Biochemist: The site features a methionine that sits right beside another in a loop of the target, a bacterial ChsH2 rubredoxin-like zinc ribbon domain-containing protein. The target sequence is: MEKIVKRYYDALDEGQLLGRQCSGCGAVEFPPVLTCNACGELHDMNWIEISGKGRMVDFFLPGMMTHQPVNDDLKPYAYGSVEIAEGAYFNCIIKGVRKKNRDFMEAHLPDVPVHAVIVPRDGYKMVVFAVDEDFLGKAP

The starting design, a 70-residue minibinder, is: QSAAEKLLDVIENGGSLQKQLEVANALMNEFPATHESQMLYGRLLQAFEQGDKKKAKKYADKLIEIYENQ

This is the structural model for those sequences.
Amino acid sequence: MEKIVKRYYDALDEGQLLGRQCSGCGAVEFPPVLTCNACGELHDMNWIEISGKGRMVDFFLPGMMTHQPVNDDLKPYAYGSVEIAEGAYFNCIIKGVRKKNRDFMEAHLPDVPVHAVIVPRDGYKMVVFAVDEDFLGKAP
Amino acid sequence: QSAAEKLLDVIENGGSLQKQLEVANALMNEFPATHESQMLYGRLLQAFEQGDKKKAKKYADKLIEIYENQ
Repeated sequence: MEKIVKRYYDALDEGQLLGRQCSGCGAVEFPPVLTCNACGELHDMNWIEISGKGRMVDFFLPGMMTHQPVNDDLKPYAYGSVEIAEGAYFNCIIKGVRKKNRDFMEAHLPDVPVHAVIVPRDGYKMVVFAVDEDFLGKAP
Repeated sequence: QSAAEKLLDVIENGGSLQKQLEVANALMNEFPATHESQMLYGRLLQAFEQGDKKKAKKYADKLIEIYENQ
């Protein structure tokens, strides 16, 4: 586990998204994990690069109980679930979703196009997603 | 009485926000989290915050359905 976590965050520092793919069943894990959750067998997990392309399949806006001030630099955003192009789900901050465009985004679920953005934090990097700019430009 | 039954009761009977949170959190702790269940939990918390019983029941029912199908 420690080596997997280190490699994942070292890759983020270099601007690269890494996941793992089961050599037996082909299931993709992002963030990367030690063993395949899909089949549960002891097949090798291979490191793969994640393209950063995906679709937002669900979201909710931060409220009084769910707001985290450490992420105010990322406003406007929602908490969302992304299906990445490689076939895994990733719950994350999704930049560009706001109260004004909520109904538009909801009407286009589960097919809102998004892409990965690597953002700096104190002593590490993290992955968020953002609504694709051309799609965002269609919102009222 | 199960955590699911307690959740529906507290929503219907208008329990305090703290009680609603306690019961919802108890339900979430009984089952493995999924990407879908985590999103429904967030929506449920917002419904509690807004005092919206209809949305709270809607999201609670969906959350319970996911767990009963596991």

How does the binder meet that methionine?

Structural biologist: That is the target's Met65, and it lies against Leu17 and Leu21 of the binder's second helix and Glu49 of its third. The third helix also reaches across the target's strands. All the structures and shifts in binding here are computed, not measured.

Biochemist: In the first round, is Glu49→Leu expected to increase the binder's affinity?

Structural biologist: No, a decrease is expected. Glu49 rests against the target's Met64 and Met65 and hydrogen-bonds to their backbone. The leucine variant has no reliable placement on the target, plausibly because a hydrocarbon side chain cannot accept those bonds.

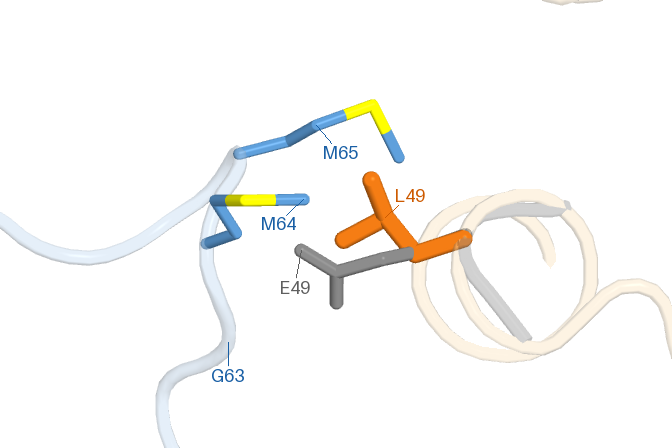
Glu49→Leu laid onto the earlier pose, with the old side chain gray, the new one orange, and the target's Gly63, Met64 and Met65 blue. Each close-up shows one of several predicted models, with close polar atoms joined by dashes; the text follows the consensus of the predictions, so the two can differ.

Biochemist: Is Gln46→Leu a gain-of-affinity change?

Structural biologist: No, it reduces predicted affinity. Gln46, in the third helix, lies on the target's Phe60 and hydrogen-bonds to the backbone of Leu61. Leucine might suit the aromatic ring, but it lacks the amide for that bond, and the binding mode becomes uncertain.

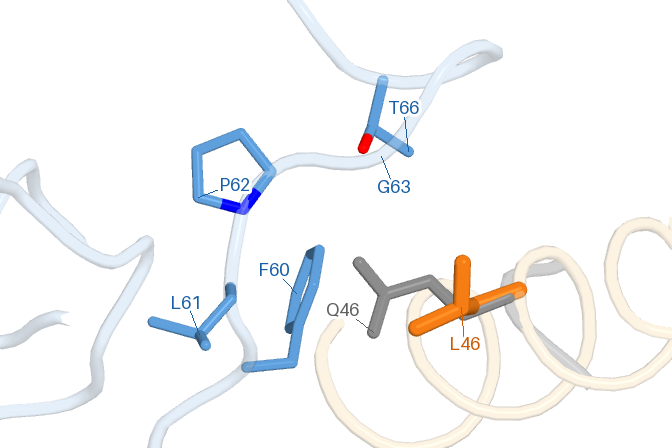
Gln46→Leu overlaid on the earlier pose, near the target's Phe60 and Leu61.

Biochemist: Tell me whether the Arg43→Ala variant gains or loses affinity.

Structural biologist: It is predicted to lose affinity. From the third helix, Arg43 forms salt bridges with the target's Asp58 and Glu106, hydrogen-bonds to the Phe59 backbone and touches Phe60. Alanine has neither the charge nor the reach for this acidic patch, which may be why no clear pose emerges.

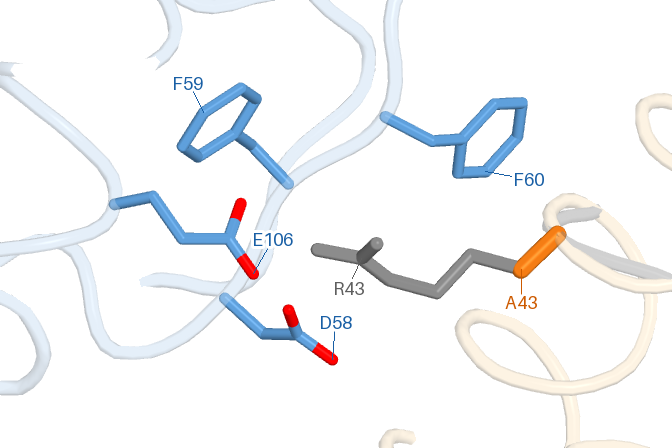
Arg43→Ala on the earlier pose, with the target's Asp58, Phe59, Phe60 and Glu106.

Biochemist: Say what Met39→Lys does to the interaction.

Structural biologist: It loosens the modelled interaction. Met39, also in the third helix, nestles against the target's strands at Asp58, Phe59, Phe60, Gly80 and Ser81. The lysine variant cannot be placed with confidence. Burying a charge there is probably costly, even with Asp58 nearby.

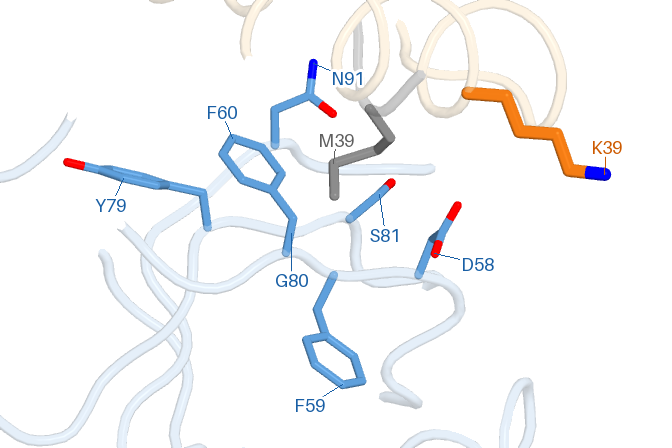
Met39→Lys among the target's Asp58, Phe59, Phe60, Gly80 and Ser81.

Biochemist: Is Met39→Phe expected to raise affinity?

Structural biologist: No, it is expected to lower it. Phenylalanine is nonpolar like methionine, yet it yields no dependable fit against those strands. I infer that shape matters too, and that a rigid ring cannot settle where a flexible chain does.

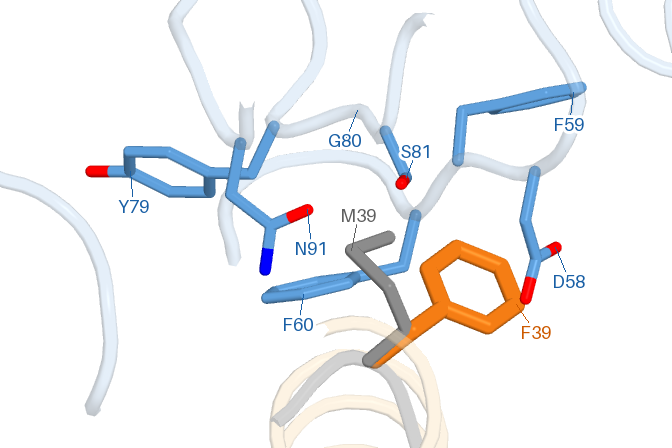
Met39→Phe superimposed on the earlier pose, by the target's Phe60, Gly80 and Ser81.

Biochemist: Does Gln38→Ile count as a gain-of-affinity change?

Structural biologist: No, computed affinity falls. Gln38 reaches from the third helix to hydrogen-bond with the target's Asn91, and with isoleucine the pose is unresolved. Isoleucine cannot make that bond, and its branching near the backbone suits a helix less well. Either could contribute.

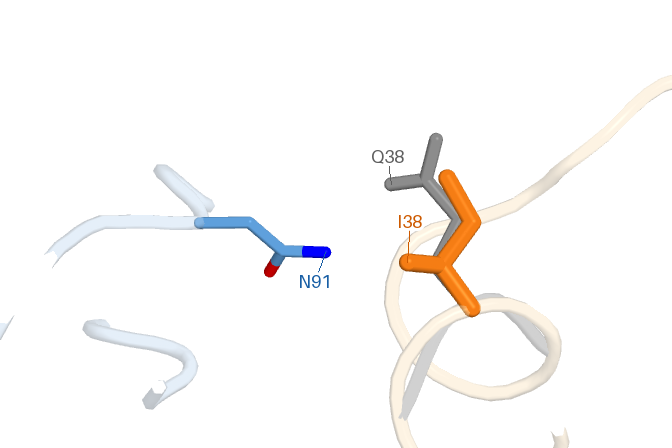
Gln38→Ile on the earlier pose, opposite the target's Asn91.

Biochemist: Does the Glu49→Arg variant gain or lose affinity?

Structural biologist: It loses predicted affinity. Glutamate can accept hydrogen bonds from the target's backbone at Met64 and Met65, whereas arginine is a longer, positively charged donor. That mismatch may explain why the variant finds no convincing position.

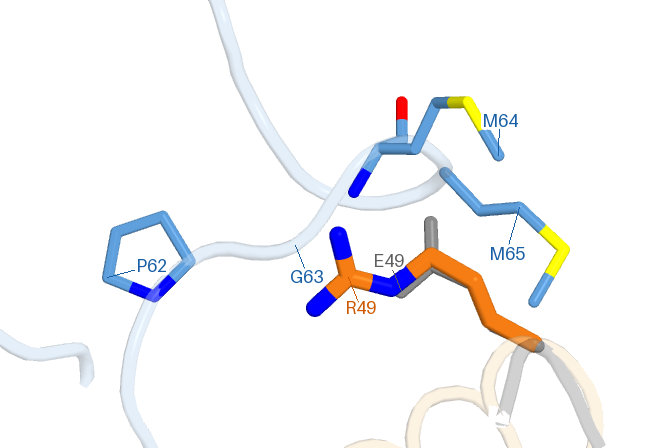
Glu49→Arg overlaid on the earlier pose, along the target's Pro62 to Met65.

Biochemist: What does His35→Asn do to the interaction?

Structural biologist: It is predicted to loosen it. His35, in the third helix, hydrogen-bonds to the target's Ser81 and leans on Tyr89, while its backbone bonds to Asn91. The variant's contacts are uncertain, but the smaller asparagine probably cannot replace the ring against Tyr89.

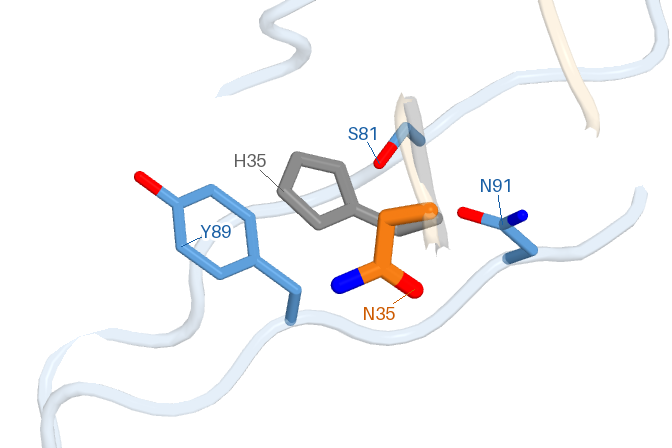
His35→Asn on the earlier pose, with the target's Ser81, Tyr89 and Asn91.

Biochemist: Should we expect higher affinity from Met39→His?

Structural biologist: No, lower affinity is expected. Methionine's fit against the target's strands again gives way to an ill-defined pose. Taken with lysine and phenylalanine, this suggests the spot prefers something both flexible and nonpolar. The starting design remains the running best.

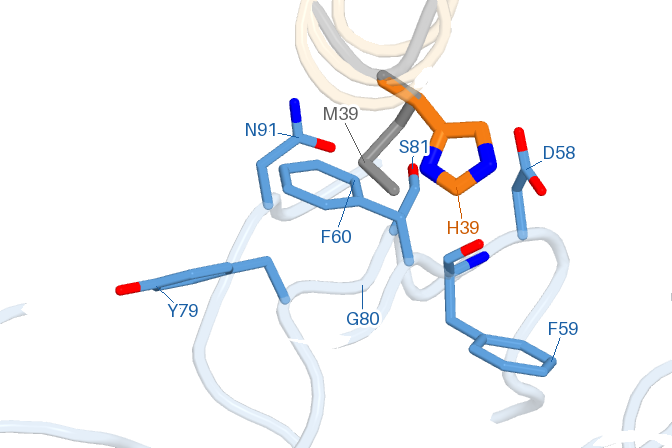
Met39→His laid onto the earlier pose, near the target's Asp58, Phe60, Gly80 and Ser81.

Biochemist: Is Gln50→Glu a gain-of-affinity change?

Structural biologist: Yes, predicted affinity improves greatly. Gln50, in the third helix, has no lasting contact with the target, but glutamate forms a salt bridge with Arg102 on a target helix. The side chains are nearly the same size, so charge is the likely cause. The gain comes even though the binder's Lys55 now sits near the like-charged Arg102, and its Arg43 no longer rests on the target's Phe60. Glu50 is carried forward.

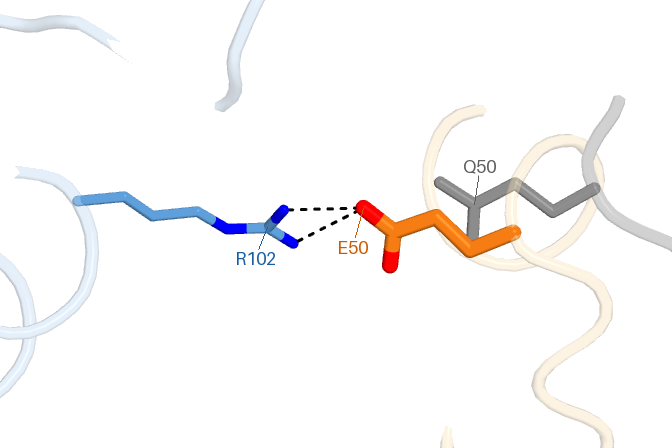
Gln50→Glu beside the target's Arg102.

Biochemist: On that background, tell me whether Glu49→Thr gains or loses affinity.

Structural biologist: It loses a great deal of predicted affinity. In the running best, Glu49 lies along the target's Gly63, Met64 and Met65 and bonds to the backbone of the methionines. Threonine is polar but probably too short to do this, and its pose is unreliable. Like leucine and arginine, it also lacks the carboxylate.

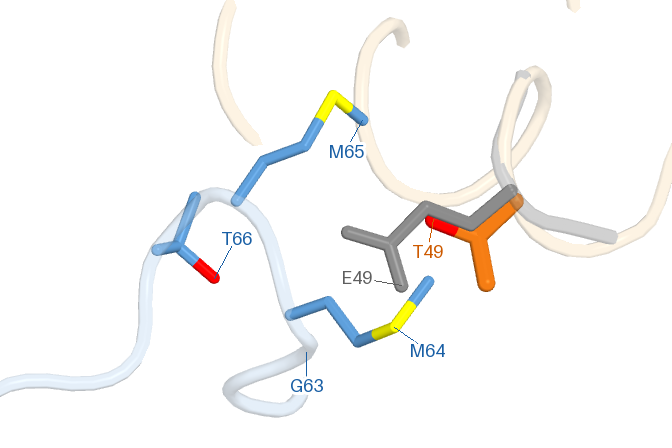
Glu49→Thr on the earlier pose, alongside the target's Gly63 to Thr66.

Biochemist: Say what Gln20→Ile does to the interaction.

Structural biologist: It tightens the modelled interaction. Neither residue at this second-helix position touches the target consistently, so direct contacts do not explain the gain. Elsewhere, the target's Met65 picks up the binder's Phe48 and loses its Leu17. Ile20 joins Glu50 in the running best.

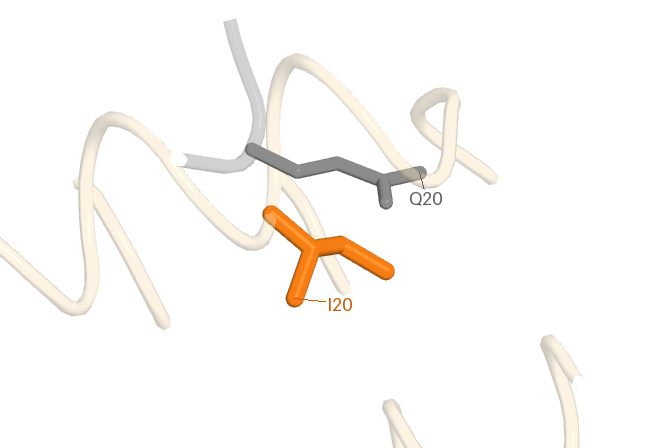
Gln20→Ile with the old binder laid onto the new pose and no target residue close enough to draw.

Biochemist: Is His35→Gln expected to increase affinity?

Structural biologist: No, a large decrease is expected. In the running best, His35 still lies against the target's Tyr89 and bonds through its backbone to Asn91. Glutamine, like asparagine, leaves the placement in doubt, suggesting that a polar amide is no substitute for the ring.

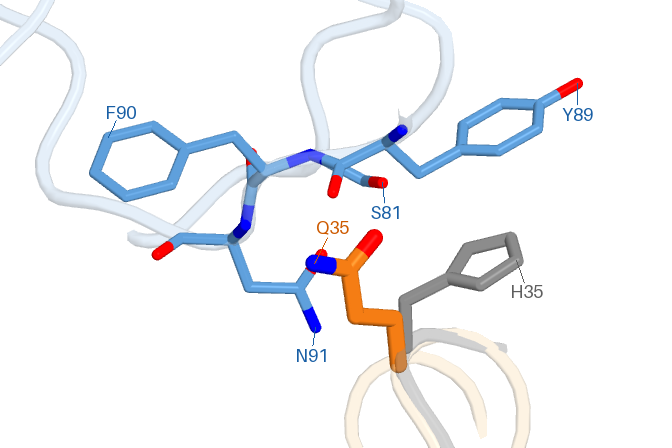
His35→Gln overlaid on the earlier pose, with the target's Ser81, Tyr89, Phe90 and Asn91.

Biochemist: Would you call Leu17→Pro a gain-of-affinity change?

Structural biologist: Yes, computed affinity rises sharply. Leu17 has no persistent target contact by this round, whereas proline sits against the target's Met64 and Met65. The binder's Ile20 now reaches Met65 too, while its Phe48 and Glu49 let go of that residue. Proline often disrupts helices, but here its compact ring may help seat the second helix against the loop. Pro17 is kept with Ile20 and Glu50.

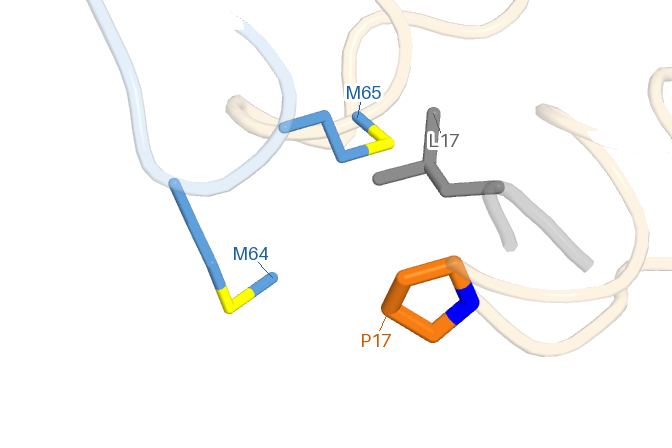
Leu17→Pro by the target's Met64 and Met65, with the old binder laid onto the new pose.

Biochemist: Does the Leu45→Gln variant gain or lose affinity?

Structural biologist: It loses heavily in the prediction. Leu45, in the third helix, presses against the target's Met65, while glutamine touches Thr66 instead. The binder's Pro17 also parts from Met64 and its Ile20 from Met65, although Glu49 regains its hold on Met65. A polar amide seems to unsettle the nonpolar cluster around that methionine.

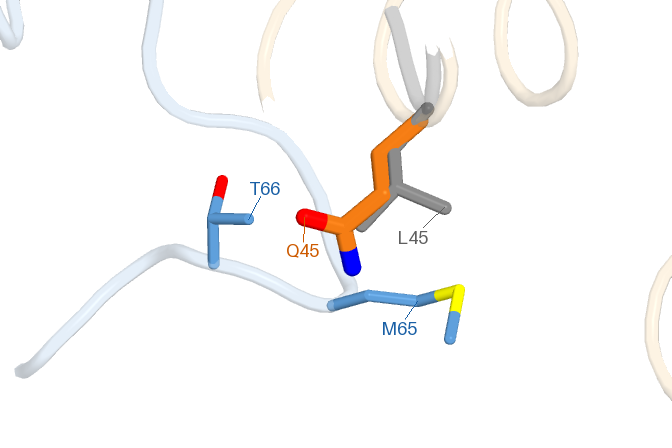
Leu45→Gln with the target's Met65 and Thr66.

Biochemist: What does Ile20→Met do to the interaction?

Structural biologist: Nothing notable; the predicted interaction holds. Either side chain lies against the target's Met65, so this position appears to tolerate different nonpolar shapes. The running best keeps Ile20.

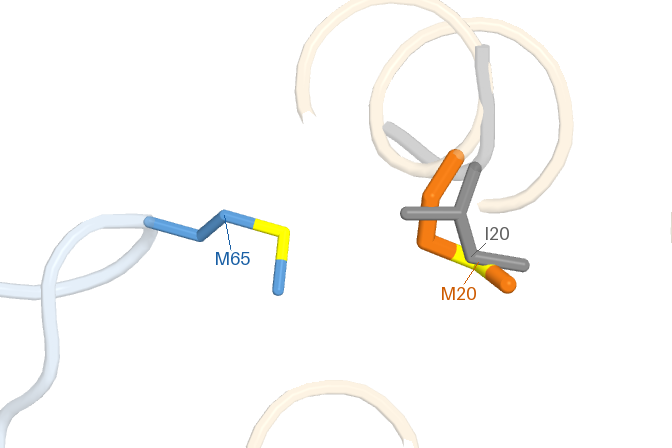
Ile20→Met next to the target's Met65.

Biochemist: Which design comes out best overall?

Structural biologist: The one combining Leu17→Pro, Gln20→Ile and Gln50→Glu, which has a confidently modelled interface and is predicted to bind far better than the start. Its sequence is: QSAAEKLLDVIENGGSPQKILEVANALMNEFPATHESQMLYGRLLQAFEEGDKKKAKKYADKLIEIYENQ

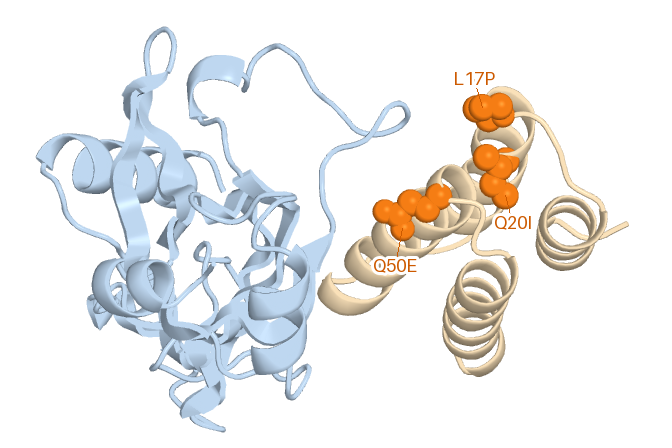
The whole final complex, with the target pale blue, the binder pale orange and the side chains that differ from the start as orange spheres.

Biochemist: So what does this target want from a binder?

Structural biologist: The predictions favor a nonpolar cradle for the target's Met65, made of the binder's Pro17, Ile20, Leu21 and Leu45, with methionine about as good at position 20. Against the target's strands, they favor the flexible, nonpolar Met39, and the His35 ring on the target's Tyr89.

They also favor well-matched polar partners along the third helix. The binder's Gln38 bonds to the target's Asn91, and its Gln46 and Glu49 to the loop backbone. Its positive Arg43 meets the target's Asp58 and Glu106, and its negative Glu50 meets Arg102.

They disfavor trading the binder's polar groups at 38, 43, 46 or 49 for hydrocarbon, shortening Glu49 or reversing its charge, putting a ring or a positive charge at 39, and placing an amide at 35 or 45.